Mutational analysis of a nanobody designed against a DivIVA domain-containing protein

The starting design was a 124-residue nanobody set against a helical surface and adjoining loop of its target, a DivIVA domain-containing protein from Mycobacteriaceae. All structures and binding outcomes described here were computed rather than measured.

Target sequence: MDRRRIGDGRSAARTRSVRLRSQSMSEPSGGLTADAVRSATFSKPPLGKRGYDPKSVRDFLALTARRLEGRGHLCAADVRSIRFPKPPLGRRGYHDGEVDEYMVTVAAAIAALDGQ

Starting design: QVQLVESGGGLVQPGGSLRLSCAASGFTLDDYPMGWFRQDPGKEREFVAALIWSIGYTAYADSVKGRFTISRDNAKNTLYLQMNNPKPEDTAVYYCARGGLGPTSSDEEDYVYWGQGTQVTVSS

Folding the sequences together gives this model.
């Protein structure tokens, strides 16, 4: 039997990327889960801006999710130093401001793991 | 057809250096996560280093940090492991590996294609 704790984990930090979406249970402030990271969504940037390459952002979020599950070697310094490339010409990617705000939340969550 | 061919292994003195190469064909290195693993006879395969080119991410096992460096040469489609100050405990068969679609970690089950390995022996 899969022993999954019902998702009463800590609530994600209040970032625009995560937004106050309806969740099946109330979550305490400051918690970030692998599931939240995998379900994170980002708007397209305003016309005239290219934003960040979606593949690169999704790849990094997958590393983050694995780290939150106790796998991999991602540390808070990696999160703070990550720089995402622009998407291919002719494409608009993810809103860079929204991704940047979310990375602040990610860095904090990963730093808590590094300290433990 | 995806192929990974390691080379550059051999005997090295403690405190010396050795550079392993992994020539990749059938895909572009930049598009996939790449890793180095090693295995002693009778032991589990151990993570050494990983590179996710699209985001510039690198990771190292604690036992090799500061001594080994993963890198690549895109013109040659070749991955490298620079082994500085090797120790006898670094003696192993070293494997180059490519991850599947999406990011991979230090977990070997995330890697889909493997080279045949190259032996590194650090004399005592």
């Amino acid at each position: 039997m899969d022993r999954r704790r019902i998702g009463d984990g800590r609530s994600a930090a209040r970032t625009r990327s995560v937004r106050l979406r309806s969740q099946s249970m109330s979550e305490p402030s400051g918690g970030l889960t692998a599931d939240a990271v995998r379900s994170a969504t980002f708007s397209k940037p305003p016309l005239g801006k290219r934003g960040y390459d979606p593949k690169s952002v999704r790849d990094f979020l997958a590393l983050t999710a694995r780290r939150l599950e106790g796998r991999g070697h991602l540390c808070a310094a990696d999160v703070r130093s990550i720089r995402f490339p622009k998407p291919p010409l002719g494409r608009r990617g993810y809103h860079d401001g929204e991704v940047d705000e979310y990375m602040v939340t990610v860095a904090a969550a990963i730093a808590a793991l590094d300290g433990q | 057809q995806v192929q990974l061919v390691e080379s550059g292994g051999g005997l090295v003195q403690p405190g010396g250096s050795l550079r392993l190469s992994c020539a990749a064909s059938g895909f572009t290195l930049d598009d996939y996560p790449m890793g180095w693993f090693r295995q002693d006879p009778g032991k589990e395969r151990e993570f050494v280093a990983a590179l996710i080119w699209s985001i510039g991410y690198t990771a190292y096992a604690d036992s090799v940090k500061g001594r080994f460096t993963i890198s690549r040469d895109n013109a040659k489609n070749t991955l490298y492991l620079q082994m500085n100050n090797p120790k006898p405990e670094d003696t192993a068969v070293y494997y180059c590996a490519r991850g599947g679609l999406g990011p991979t970690s230090s977990d070997e089950e995330d890697y889909v294609y493997w080279g045949q390995g190259t032996q590194v022996t650090v004399s005592s």

Numbering is sequential along each chain, and residues belong to the binder unless identified as the target's. In CDR2, I52, I55 and Y57 covered a largely hydrophobic patch including target F60, L63 and L74, while S54 hydrogen-bonded at its edge. In CDR3, P103 lay against the target helix, and D107 and D110 formed salt bridges with target arginines. S106 and framework F47 met target H73.

The first design changed Y to D at position 57 and S to L at position 105. Y57 had rested on target L63, L74 and D78, and S105 had grazed target G72. The variant was predicted to be a weaker binder than the parent sequence, meaning the best design so far. No reliable pose emerged, but aspartate would remove an aromatic ring from the leucines and put negative charge near target D78.

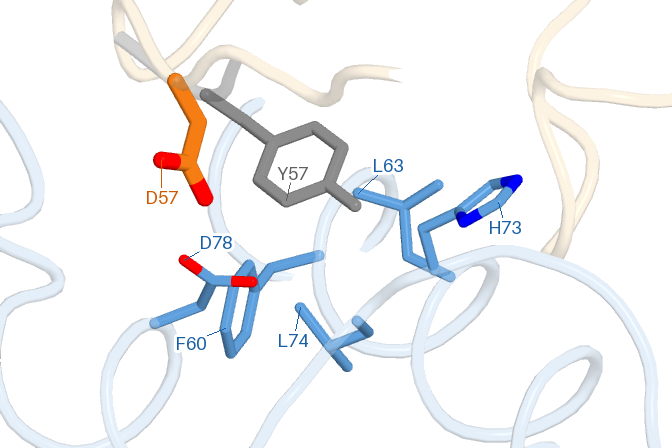
Y to D at position 57, overlaid on the earlier pose near target L63, L74 and D78, with the old side chain gray, the new one orange and target residues blue. Throughout, dashed lines are the polar contacts of just the one model drawn; the text counts only contacts that most of the models share.

The second design changed G to T at position 99 and E to D at position 109. G99 had made no consistent contact, and E109 had brushed target R71. The net prediction was poorer binding. The pose was uncertain and the contacts offered little explanation, although CDR3 may have needed the flexibility of glycine.

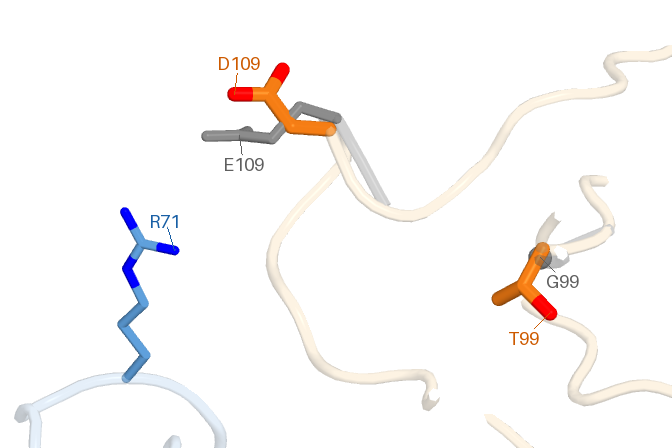
G to T at position 99 and E to D at position 109, overlaid on the earlier pose with target R71.

The third design changed S to P at position 54, S to T at 105 and E to D at 109. S54 had hydrogen-bonded to target S56 and D59, while the others had skimmed target G72 and R71. These mutations seemed to hurt predicted binding. The binder could not be placed confidently. Proline lacks both a hydroxyl and a backbone amide hydrogen, making it an unlikely substitute for this serine.

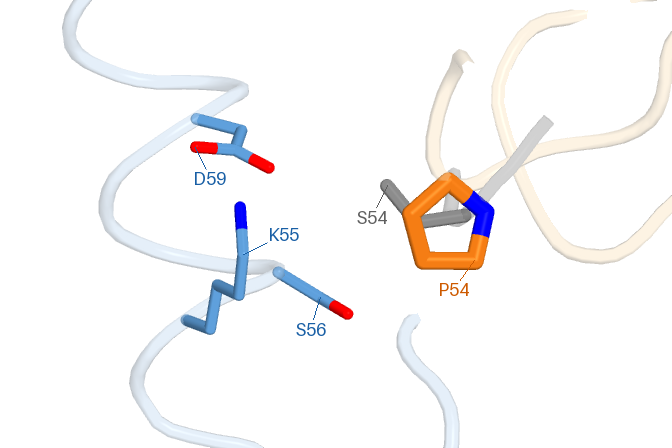
S to P at position 54, with target K55, S56 and D59.

The fourth design changed I to V at position 52, G to D at 100 and S to T at 105. I52 had leaned on target L63, G100 had lacked a steady partner, and S105 had grazed target G72. The resulting binder was modelled to grip more firmly and became the parent sequence. V52 only brushed target L63, T105 lightly met target L63, G72 and H73, and D100 stayed unengaged. New hydrogen bonds joined Y57 to target D78 and the P103 backbone to target R66, suggesting that the loops had settled better, though no single mutation could be credited.

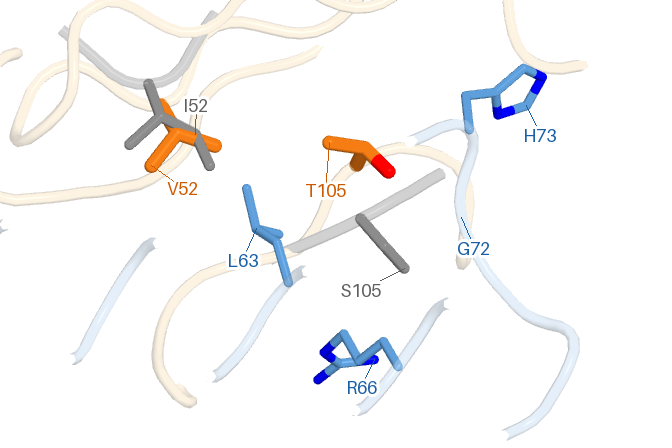
I to V at position 52 and S to T at position 105, with target L63, R66, G72 and H73.

The fifth design changed L to R at position 101 and D to E at 107. L101 had skimmed target R66, and D107 had formed salt bridges with target R66 and R71. In this binder, the pair was predicted to be neutral and was not retained. R101 made no steady contact. E107 kept both bridges and hydrogen-bonded to the backbone of target G72, suggesting room for either acid.

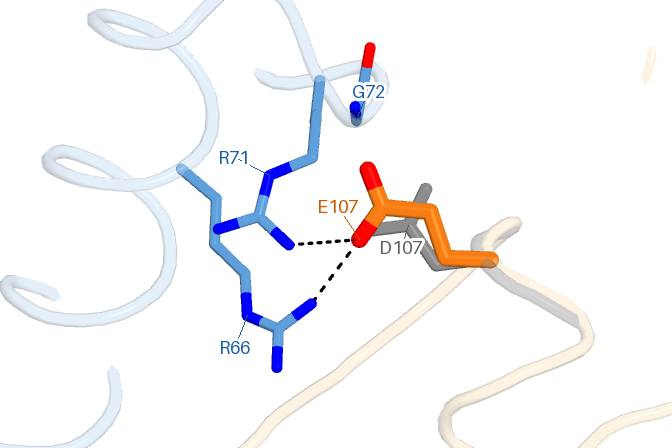
D to E at position 107, with the old binder overlaid on the new pose near target R66, R71 and G72.

The sixth design changed I to K at position 55, T to P at 105 and S to T at 106. I55 had sat against target S56 and F60, T105 had brushed target L63, G72 and H73, and S106 had hydrogen-bonded to that histidine. The mutations appeared to impair predicted binding severely, leaving no dependable pose. Lysine probably suited the hydrophobic patch poorly, and proline may have distorted CDR3.

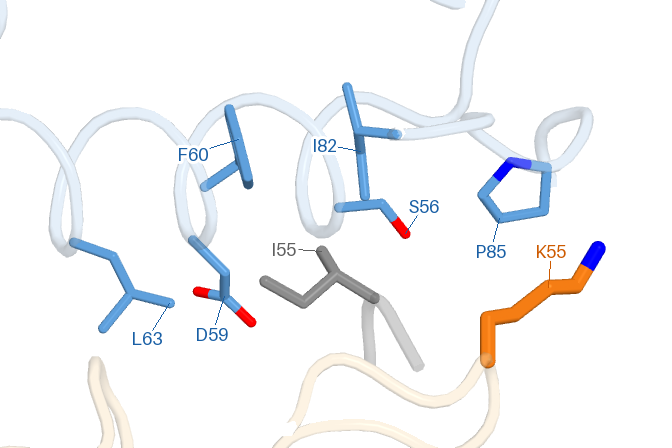
I to K at position 55, overlaid on the earlier pose near target S56, F60 and I82.

The seventh design changed S to D at position 54, A to G at 59 and D to R at 107. S54 had bonded to target S56 and D59, A59 had grazed target H73, and D107 had paired with target R66 and R71. This variant was predicted to be a much weaker binder. Its placement was unresolved, but repulsion was plausible at two sites: D54 beside target D59, and R107 beside the target arginines.

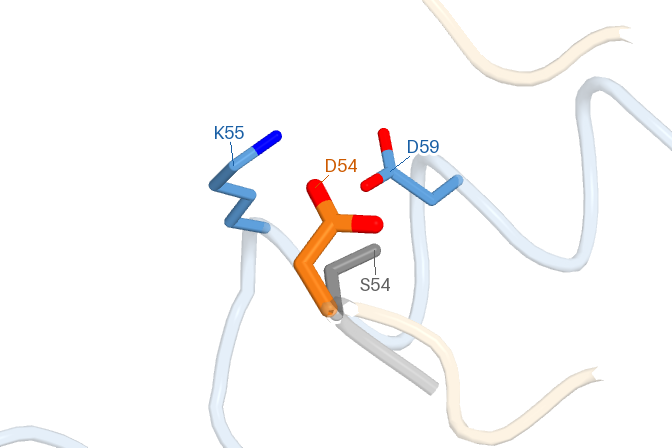
S to D at position 54, overlaid on the earlier pose near target K55 and D59.

The eighth design changed A to F at position 59 and S to H at 106. Both residues had met target H73, A59 lightly and S106 through a hydrogen bond. The computed result was far poorer binding, without a reliable pose. Two rings in place of small side chains may have crowded the target histidine.

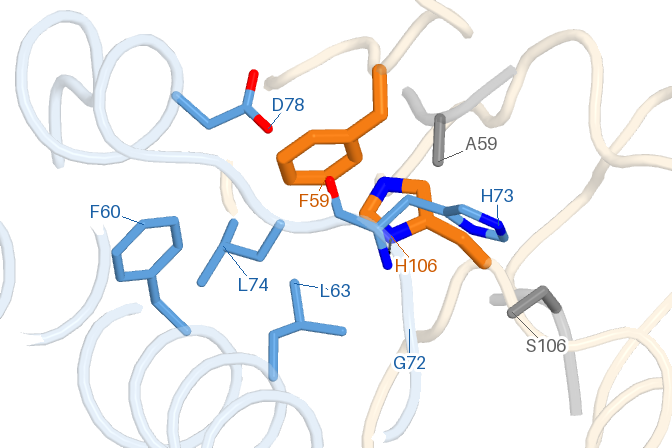
A to F at position 59 and S to H at position 106, with target G72, H73 and L74.

The ninth design changed S to T at position 54, P to A at 103 and D to R at 110. S54 had bonded to target S56 and D59, P103 had covered target D59, A62 and L63, and D110 had paired with target R66. The combination seemed to hurt modelled binding badly, and no convincing pose was found. Arginine probably repelled target R66, while alanine offered less packing surface and threonine added bulk at a hydrogen-bonding site.

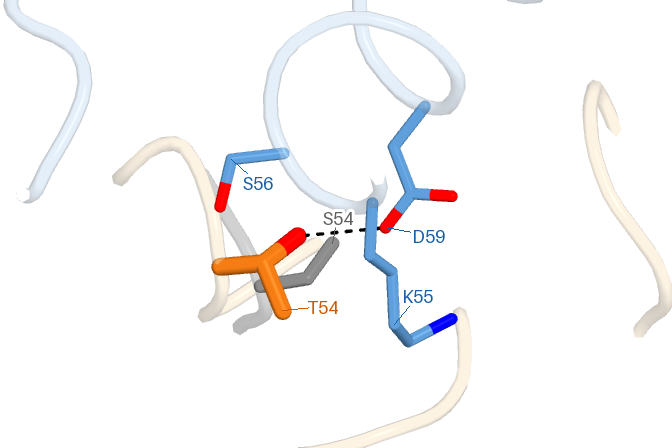
S to T at position 54, with target K55, S56 and D59.

The tenth design changed W to N at position 53 and G to P at 102. Neither residue had touched the target consistently. This yielded a binder predicted to hold the target more firmly, and both mutations were carried forward. N53 remained unengaged, P102 grazed target A62, and the P103 backbone lost its hydrogen bond to target R66. These contacts did not explain the gain, although proline may have stiffened CDR3 in a useful shape.

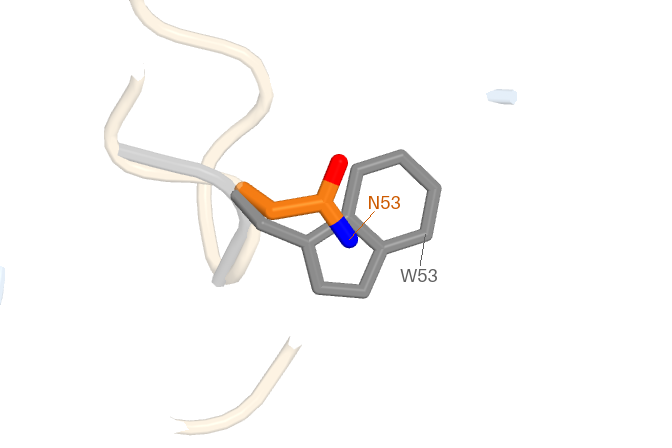
W to N at position 53, with no target residue close enough to be drawn.

The eleventh design changed Y to S at position 57 and D to N at 110. Y57 had lain across target L63, L74 and D78, and D110 had formed a salt bridge with target R66. The pair was predicted to be strongly detrimental to binding. No pose was trustworthy, but removing both the aromatic ring and the negative charge probably weakened two separate anchors.

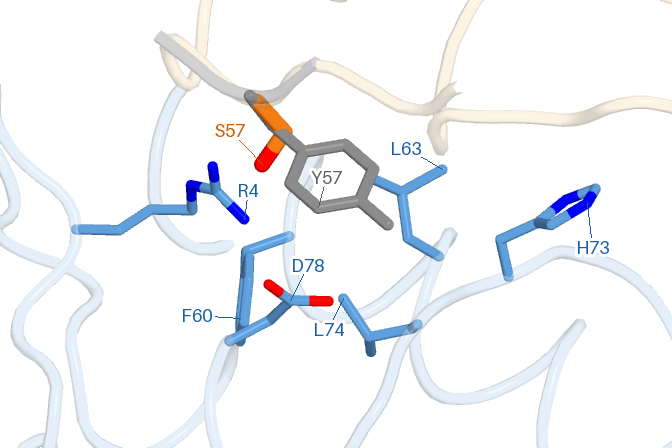
Y to S at position 57, overlaid on the earlier pose near target L63, L74 and D78.

The twelfth design changed G to Q at position 56, D to G at 107 and E to L at 109. G56 had lacked steady contacts, D107 had bridged target R66 and R71, and E109 had by then paired with target R71. The mutations appeared to impair computed binding greatly. The complex was poorly defined, plausibly because the target arginines had lost two acidic partners.

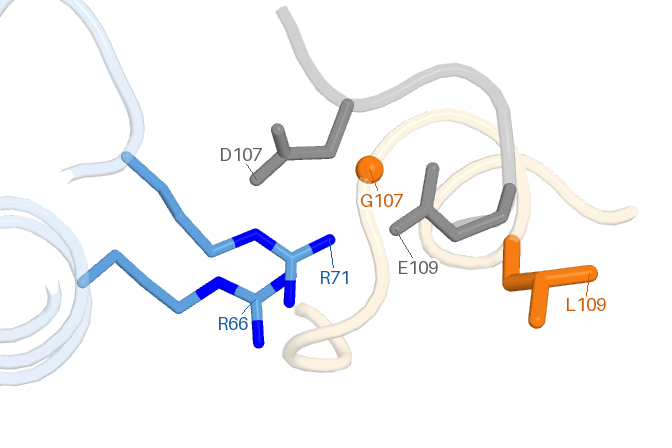
D to G at position 107 and E to L at position 109, overlaid on the earlier pose near target R66 and R71.

The thirteenth design changed P to A at position 33, in CDR1, and D to E at 107. P33 had made no regular contact, whereas D107 had bridged target R66 and R71. The variant was predicted to be a stronger binder and became the parent sequence. A33 stayed unengaged, E107 rested against target R71 without either bridge, and E109 also lost its bridge. However, D31 now lay against target K55, and I55 exchanged contact with target D59 for target F84. Since E107 had appeared in a neutral design, A33 may have helped by relaxing CDR1, but it was never tested alone.

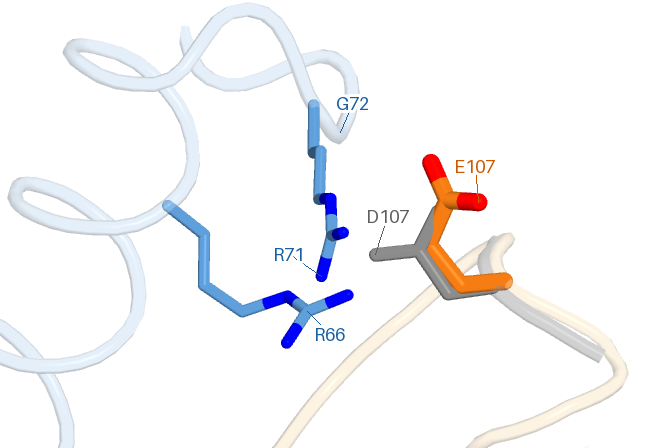
D to E at position 107, with target R66, R71 and G72.

The fourteenth design changed L to R at position 101 and S to A at 106. L101 had brushed target K55, and S106 had hydrogen-bonded to target H73. Overall, predicted binding was poorer. R101 paired with target D59 but approached the like charge of target K55, and A106 lay against target R71 and G72. D31 traded its packing and backbone bond to target K55 for a salt bridge, E109 regained its bridge, and S54 lost its backbone bond to target S56. Repulsion and lost hydrogen bonds, including that of S106, may have outweighed the added bridges.

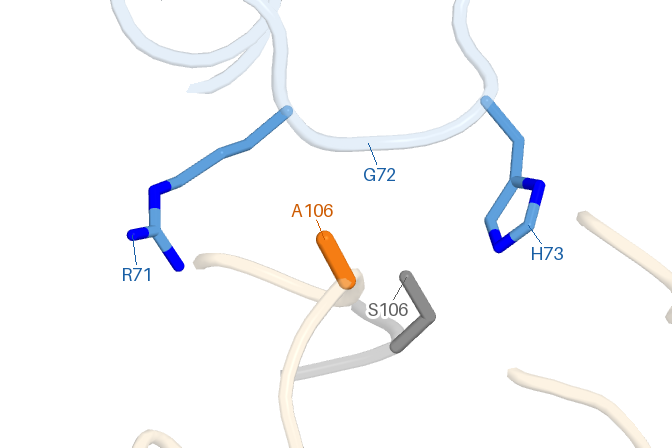
S to A at position 106, with target R71, G72 and H73.

The fifteenth design changed E to D at position 109 and D to E at 110. E109 had lacked a steady partner, and D110 had paired with target R66. The resulting binder was expected to grip about as firmly as the parent sequence, which was kept. D109 remained free, while E110 lay against target R66 and preserved the bridge, suggesting that charge mattered more than length.

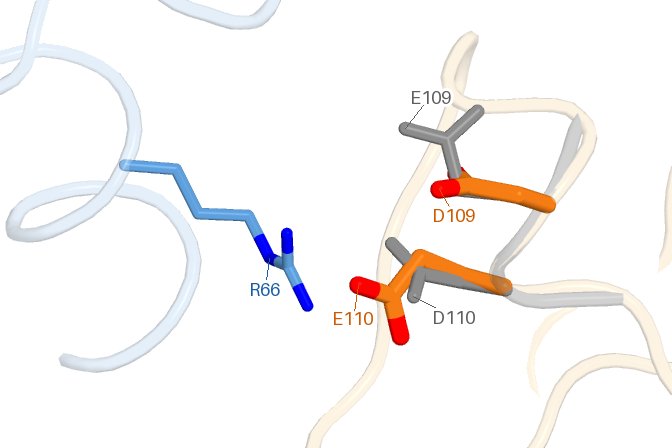
E to D at position 109 and D to E at position 110, with the old binder overlaid on the new pose near target R66.

The sixteenth design changed D to S at position 30, S to P at 54 and L to R at 101. D30 had been unengaged, S54 had bonded to target S56 and D59, and L101 had grazed target K55. Together, the mutations were predicted to be detrimental. S30 found no partner, P54 made only glancing contacts, and R101 again bridged to target D59 close to target K55. D31 and I55 lost their packing against target K55 and F84, and Y57 lost its bond to the backbone of target L74. Removing the serine's hydrogen bonds probably loosened neighbouring contacts.

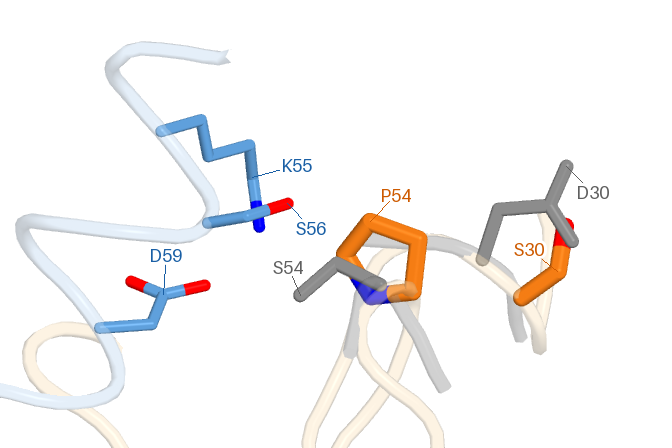
D to S at position 30 and S to P at position 54, with the old binder overlaid on the new pose near target K55, S56 and D59.

The seventeenth design changed S to P at position 54, L to R at 101 and S to A at 106. The serines had hydrogen-bonded to target S56, D59 and H73, and L101 had skimmed target K55. The set appeared to impair modelled binding. P54, R101 and A106 merely brushed target S56, K55 and H73, respectively, while D31 and I55 lost their holds on target K55 and F84. Uncompensated loss of hydrogen bonds was a likely cause.

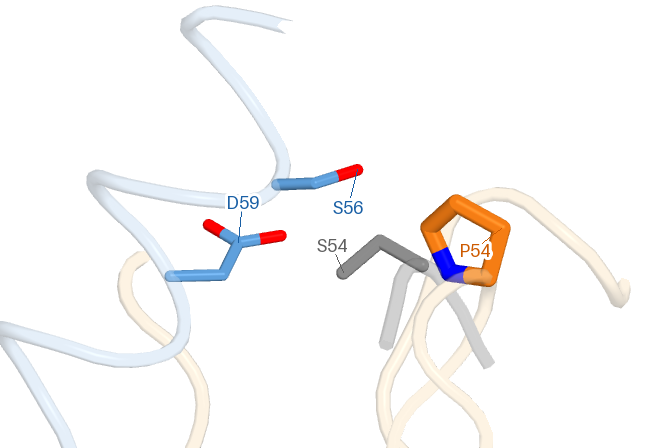
S to P at position 54, with target S56 and D59.

The eighteenth design changed S to P at position 54 and E to A at 108. S54 had bonded to target S56 and D59, and E108 had made no lasting contact. The variant was predicted to bind more weakly than the parent sequence. A108 was also unengaged, P54 only grazed target K55 and S56, and D31 and I55 again lost packing against target K55 and F84. The recurrence of these losses pointed to the proline.

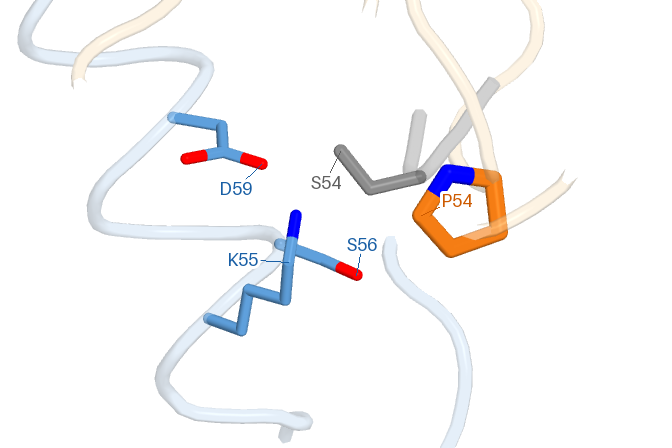
S to P at position 54, with target K55, S56 and D59.

The thirteenth design was the best overall, with predicted binding far better than the start and a moderately confident interface. It carried V52, D100 and T105 from the fourth design, N53 and P102 from the tenth, and its own A33 and E107.

Final design: QVQLVESGGGLVQPGGSLRLSCAASGFTLDDYAMGWFRQDPGKEREFVAALVNSIGYTAYADSVKGRFTISRDNAKNTLYLQMNNPKPEDTAVYYCARGDLPPTTSEEEDYVYWGQGTQVTVSS

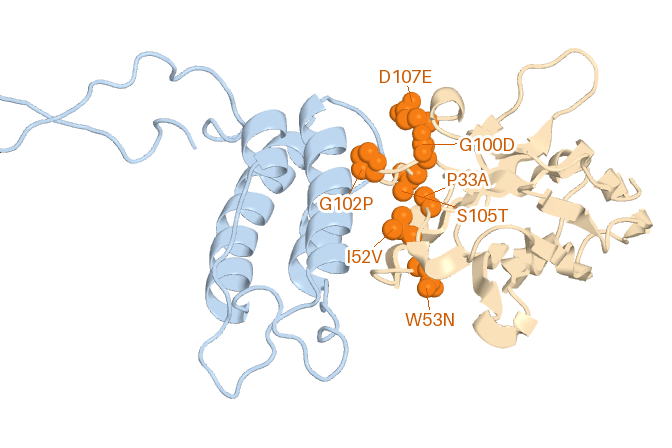
The final complex, with the target pale blue, the binder pale orange and side chains that differ from the start as orange spheres.

Because mutations always came in groups, preferences at single positions remained inferences. In CDR2, the predictions favored a small hydrogen-bonding serine at 54 for target S56 and D59, aliphatic residues at 52 for target L63 and at 55 for target F60, I82 and F84, and tyrosine at 57 across target L63, L74 and D78. In CDR3, they favored proline at 103 against the helix, serine at 106 for target H73, and either acid at 107 and 110 facing target R71 and R66. T104 added a hydrogen bond to target R66, and D31 extended the interface to target K55. The predictions disfavored designs that replaced S54, put charge at 55, removed the ring at 57, crowded target H73, or neutralized or reversed the acids facing the target arginines.